Editing a minibinder against adenylate kinase

The target is adenylate kinase from Candidatus Saccharibacteria: MKLLFLGGPGTGKSTVGNRLANDLNWPWISSGAILRESKEQWVIERLKTAQLFDDEMVSELVFSRLSGIENAIIDGYPRTLRQAEIIVDRGLKIDYIVELVVPFEEIMRRLSLRGRSQDVPEIIEERQADYERSRNEIVAYLVGNGVKLLTVDGVGEVDEVYKRTVSIIRNEINNNLK

The starting binder: GLEEIIRRLEEHDEFTASQLKEMMIELNAMLQEAKENGGSEEEIRRIERARDQVKDKYLDMYD

All structures and outcomes here come from computational predictions of the binding interface, not from measurements.

Are Asp13 to Gln, Phe15 to Leu and Met61 to Gln bad news for the binder? Neither good nor bad: predicted binding is about the same. Gln13 loses a salt bridge to target Arg116 but also removes a negative charge near target Asp119, changes that may offset each other. Position 15 only grazes the target either way, and Gln61 keeps the backbone hydrogen bond to target Arg79. The starting binder remains the parent sequence, the best so far, on which the next step builds.

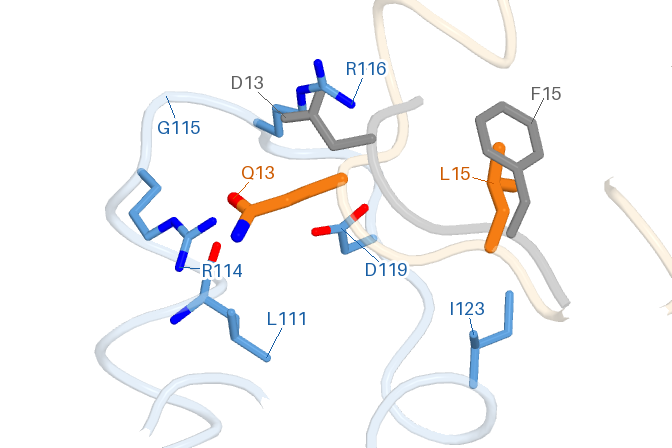
Asp13 to Gln and Phe15 to Leu near target Arg116, Asp119 and Ile123, with old side chains gray, new ones orange and target residues blue. The close-ups each come from a single predicted structure, whose polar contacts are dashed; some don't hold up in repeat predictions, and the text doesn't count them.

Do Phe15 to Asn and Leu59 to Phe compromise recognition of the target? Yes, predicted recognition suffers, and the variant cannot be placed reliably. In the parent sequence, Leu59 nestles against target Leu35, Arg36 and Leu47, where a rigid ring may fit poorly, though Asn15 could share the blame.

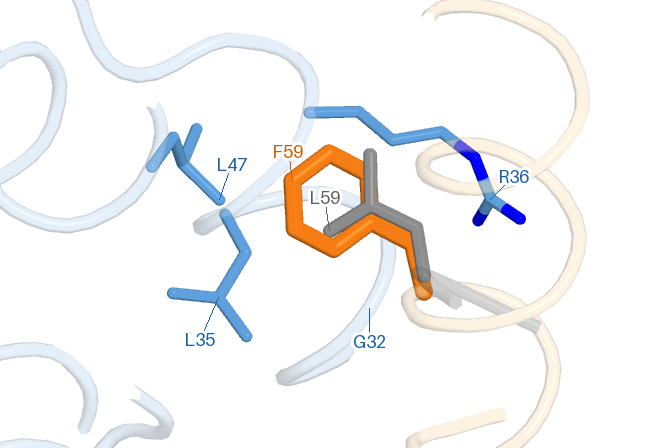
Leu59 to Phe beside target Leu35, Arg36 and Leu47.

Would dropping the variant with Asp56 to Glu and Tyr58 to Val mean missing a better binder? Yes, it is predicted to bind better, and both edits enter the parent sequence. Asp56 hardly reaches target Arg36, whereas glutamate, one carbon longer, forms a salt bridge with it. Val58 gives up tyrosine's packing on target Ala50 and Leu52 and its hydrogen bonds to the target backbone, and merely brushes Leu52. The new bridge may outweigh those losses, or the smaller side chain may let the helix settle better.

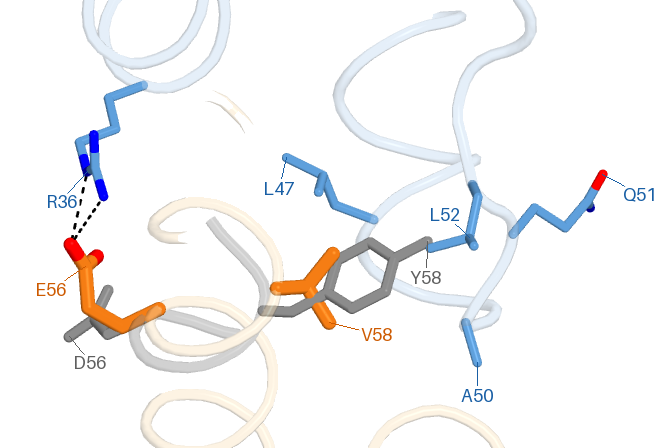
Tyr58 to Val and Asp56 to Glu with target Arg36, Ala50, Gln51 and Leu52.

Suppose Asp13 to Tyr, Asp60 to Tyr and Tyr62 to Met are introduced. What happens to binding? It is predicted to weaken greatly, with no trustworthy bound structure. The edits remove acids that pair with target Arg116 and Arg36, plus a tyrosine that packs against target Leu35, Phe53 and Val58 and hydrogen bonds to the Phe53 backbone. Any of these losses could matter.

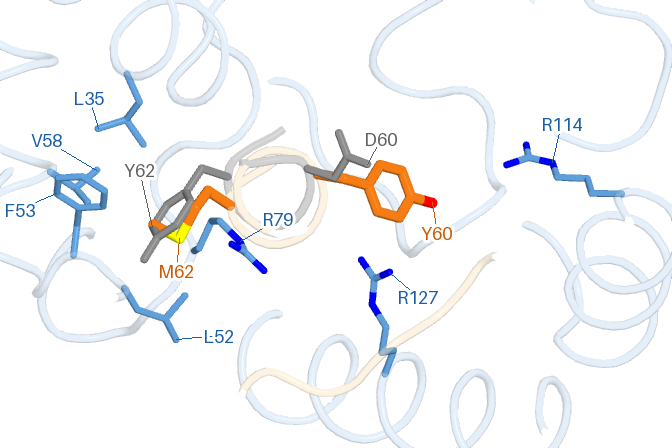
Tyr62 to Met and Asp60 to Tyr with target Leu35, Phe53, Val58 and Arg79.

What is the expected affinity change for His12 to Asp with Tyr62 to Ser? A decrease. Asp12 loses histidine's hold on target Gln118 and Asp119, the binder shifts, and its Asp13 parts from target Arg116. Ser62 still touches target Phe53 and hydrogen bonds to its backbone, but no longer reaches target Leu35 or Val58. A small hydroxyl side chain seems to do only part of tyrosine's job.

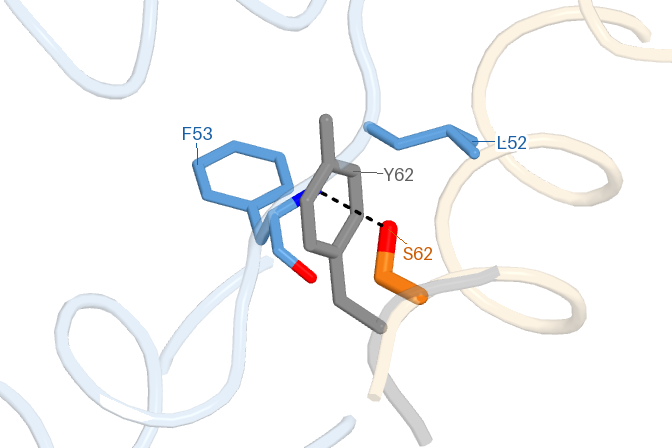
Tyr62 to Ser beside target Leu52 and Phe53, with the old binder laid onto the new pose.

True or false: Asp13 to Ser with Tyr62 to Phe costs the binder some binding. True, the predicted loss is large, and no dependable placement emerges. Phenylalanine keeps the ring but lacks the hydroxyl that bonds to the backbone of target Phe53. Both variants without a hydroxyl here fare worse than the serine variant, which suggests that this bond matters, although both also change binder Asp13.

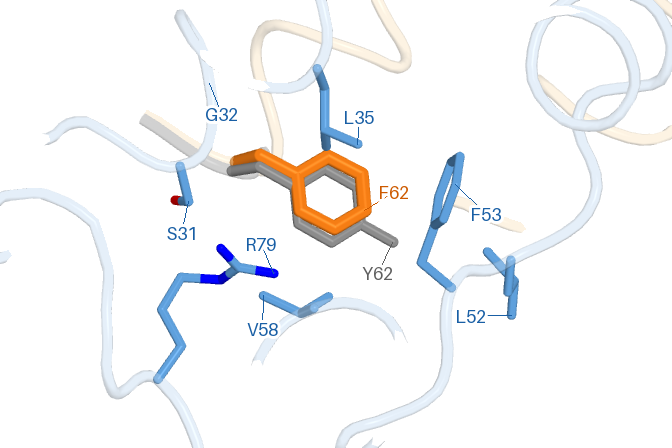
Tyr62 to Phe among target Ser31, Gly32, Leu35 and Phe53.

Are Glu10 to Lys and Asp63 to Asn bad news for binding? Yes, modelled binding declines. Asn63 keeps the backbone hydrogen bonds to target Lys13 and Arg79 but, being neutral, loses the salt bridge to target Arg36. Lys10 makes no lasting contact. Both edits make the binder more positive, which probably suits this arginine-rich site poorly.

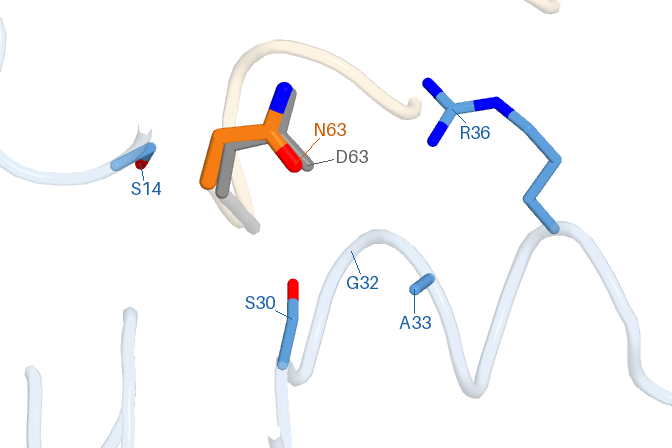
Asp63 to Asn near target Gly32, Ala33 and Arg36.

Do Met24 to Trp and Ile25 to Tyr compromise recognition? Yes, severely in the prediction, which finds no convincing way for the variant to sit. In the parent sequence, Met24 rests on target Ala50, while Ile25 has no stable partner on the target. Two bulky rings might crowd the interface or disturb the binder's own fold.

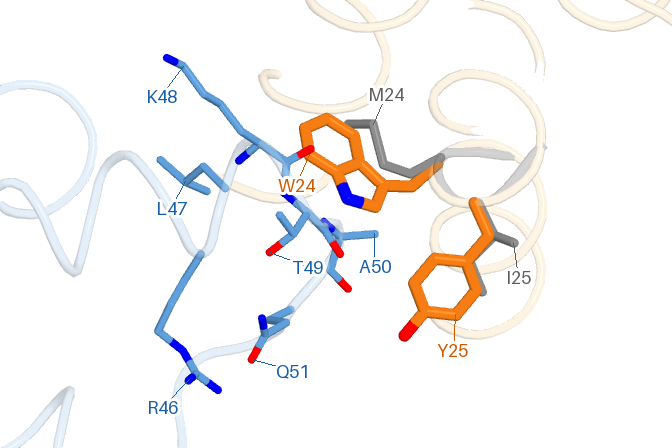
Met24 to Trp and Ile25 to Tyr near target Lys48, Thr49 and Ala50, with the variant laid onto the earlier design's pose.

Would passing over Lys35 to Glu with Asp60 to Ser mean missing a better binder? Yes, predicted binding is far better, and both edits are carried forward. The contacts do not explain this: position 35 has no steady target contact before or after, and Ser60 gives up a salt bridge to target Arg36. That bridge may be dispensable because binder Glu56 and Asp63 already pair with the same arginine.

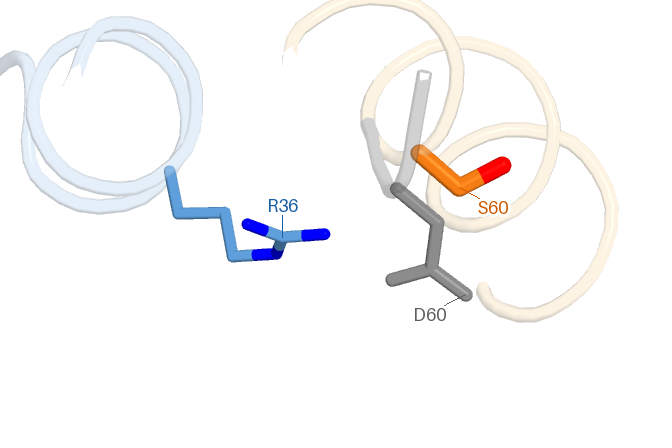
Asp60 to Ser beside target Arg36.

Suppose the binder receives Leu20 to Met and Met61 to Trp. What happens to its binding? Little change is predicted, so the parent sequence stands. Met20 only skims target Ala50 and Leu52. Trp61, like methionine, lies against target Leu52 and bonds to target Arg79 through its backbone, so the larger side chain appears to add nothing.

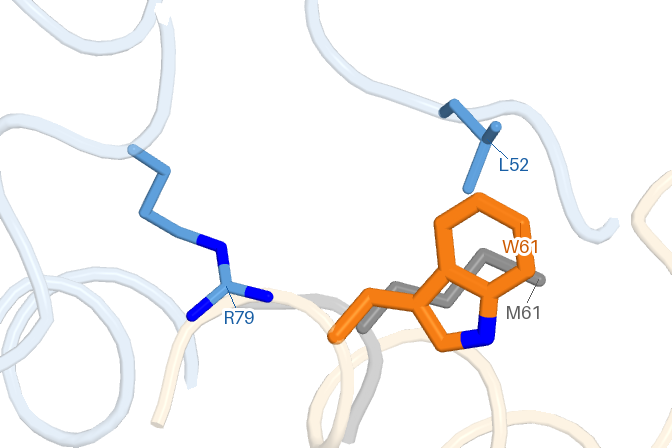
Met61 to Trp with target Leu52 and Arg79.

What affinity change is expected from Glu14 to Met, Ile25 to Gln and Leu31 to Tyr? An increase, and all three join the parent sequence. Met14 trades a salt bridge with target Arg127 for broader packing against target Pro9, Leu111, Ile124 and Arg127, and its backbone bonds to target Asp119. Binder Asp13 also gains a salt bridge to target Arg114. Positions 25 and 31 make no steady target contact, so a flexible, greasy side chain filling a largely nonpolar patch is the likeliest explanation, though this step does not isolate it.

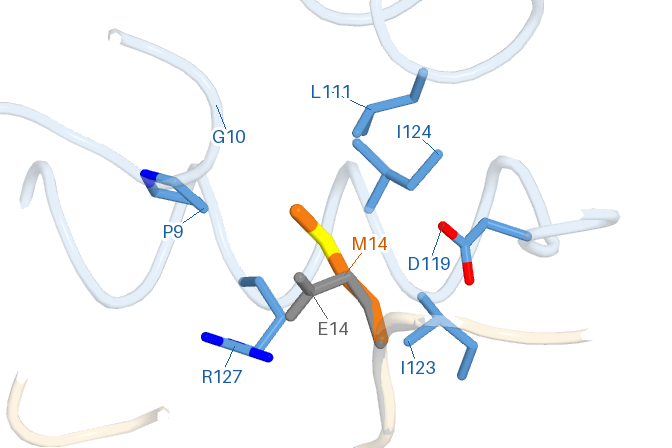
Glu14 to Met among target Pro9, Leu111, Ile124 and Arg127, with the old binder laid onto the new pose.

True or false: Lys55 to Ile with Val58 to Phe sacrifices some binding. True, computed binding falls sharply. Ile55 leans on target Leu47 as lysine does, but Phe58 leaves valine's partners, target Leu47 and Ala50, for Leu52 and Phe53. Across the interface, binder Asp13 loses its salt bridge and Met14 part of its packing. The ring may nudge the binder out of its best fit.

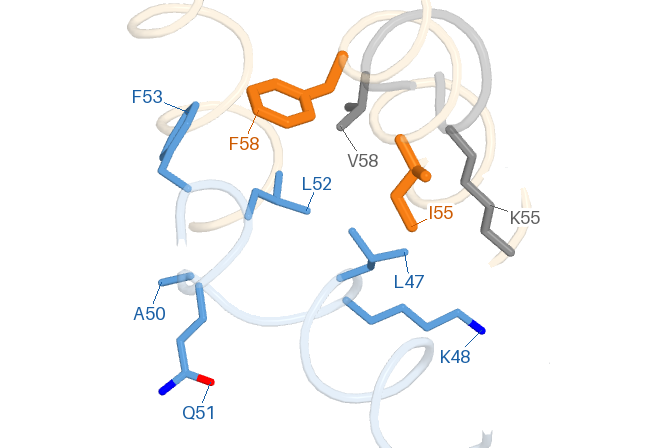
Val58 to Phe and Lys55 to Ile with target Leu47, Ala50, Leu52 and Phe53.

Are Glu11 to Pro, Ser60 to Thr and Asp63 to Leu bad news? Yes, predicted binding is far weaker. Proline, which has no amide hydrogen and strains helices, loses the backbone hydrogen bond to target Gln118, and binder His12 lets go of that residue too. Leu63 touches target Gly32 but cannot form a salt bridge with target Arg36, and Thr60 makes no lasting contact. As with Asn63, the missing charge plausibly contributes.

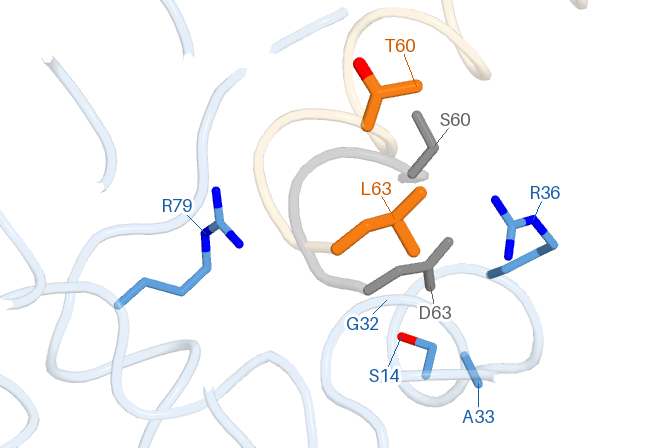
Asp63 to Leu and Ser60 to Thr near target Gly32, Arg36 and Arg79.

Do Leu59 to Ala and Met61 to Leu compromise recognition? Yes, it is predicted to decline. Leu59 contacts target Leu35, Arg36, Leu47 and Phe53, of which alanine reaches only Arg36. Leu61 preserves the backbone bond to target Arg79, so lost hydrophobic packing at position 59 is the more likely cause.

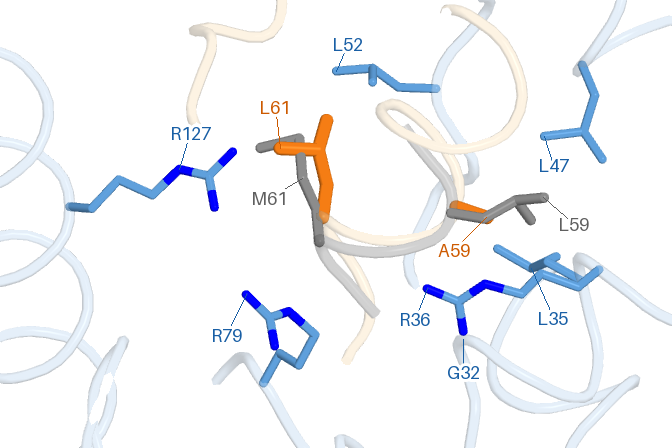
Leu59 to Ala and Met61 to Leu with target Leu35, Arg36, Leu47 and Arg79.

Would discarding the variant with Glu26 to Thr, Val58 to Phe and Met61 to Leu mean missing a better binder? No, its modelled binding is much worse. Thr26 has no steady target contact and Leu61 keeps its backbone bond, while Phe58 again moves onto target Leu52 and Phe53. The binder shifts, and its Asp13 loses the bridge to target Arg114. Two large declines sharing Phe58 point toward that edit.

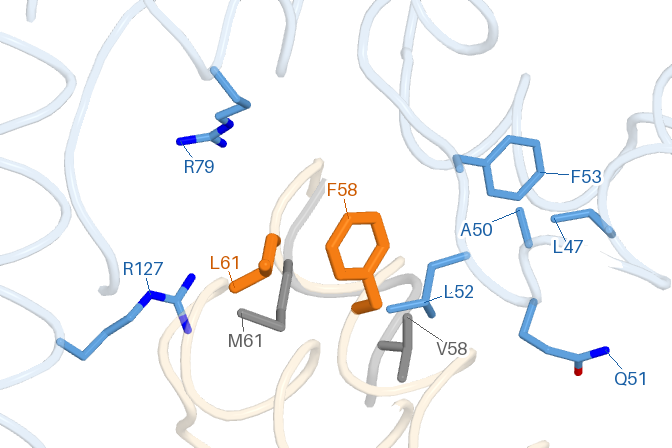
Val58 to Phe and Met61 to Leu near target Leu47, Leu52, Phe53 and Arg79.

Suppose Asp13 to Gln and Val58 to Asn are made together. What happens to binding? It is expected to weaken greatly. Gln13 loses the links to target Arg114 and Asp119. Polar Asn58 leaves target Leu47 and Ala50 to touch Leu52 and bond to the Phe53 backbone, and the binder shifts. The first step tolerates Gln13, which casts suspicion on Asn58, although Asp13 now has a different salt-bridge partner and may matter more.

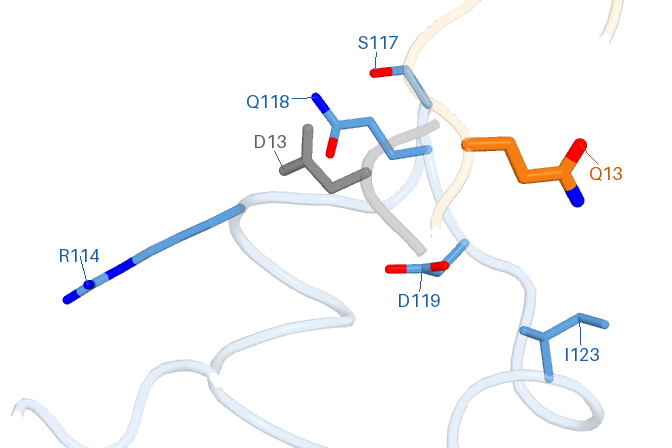
Asp13 to Gln near target Arg114, Gln118 and Asp119.

The best design overall, predicted to bind far better than the start, carries Glu14 to Met, Ile25 to Gln, Leu31 to Tyr, Lys35 to Glu, Asp56 to Glu, Tyr58 to Val and Asp60 to Ser: GLEEIIRRLEEHDMFTASQLKEMMQELNAMYQEAEENGGSEEEIRRIERARDQVKEKVLSMYD

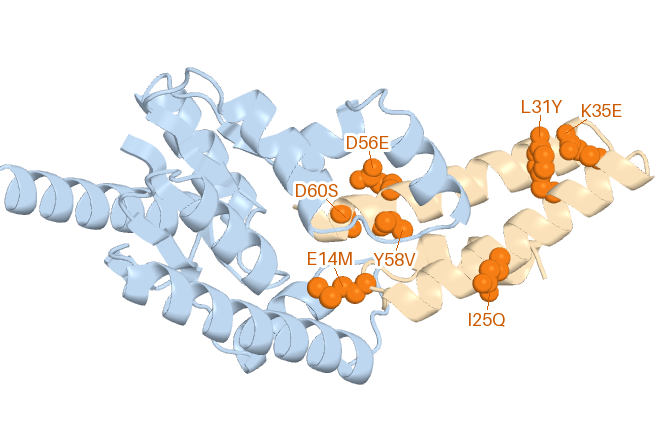
The whole final complex, with the target pale blue, the binder pale orange and side chains that differ from the start as orange spheres.

Since every step combines edits, lessons about single positions are inferences. At the end of the binder's third helix, the predictions favor acids at 56 and 63 to pair with target Arg36, a small nonpolar valine at 58, and leucine at 59 against target Leu35, Leu47 and Phe53. They favor tyrosine at 62, offering both a ring for packing and a hydroxyl for the target Phe53 backbone. Serine serves at 60, and position 61, which bonds through its backbone, accepts glutamine or tryptophan.

Around the binder's first loop, the predictions favor His12 against target Gln118, Asp13 near target Arg114, and a flexible hydrophobic residue at 14 for target Pro9, Leu111 and Ile124. On the middle helix they favor keeping Met24 against target Ala50. They weigh against variants with proline at 11, aspartate at 12, large rings at 24 and 25, phenylalanine or asparagine at 58, alanine or phenylalanine at 59, a replacement for Tyr62, or an uncharged side chain at 63.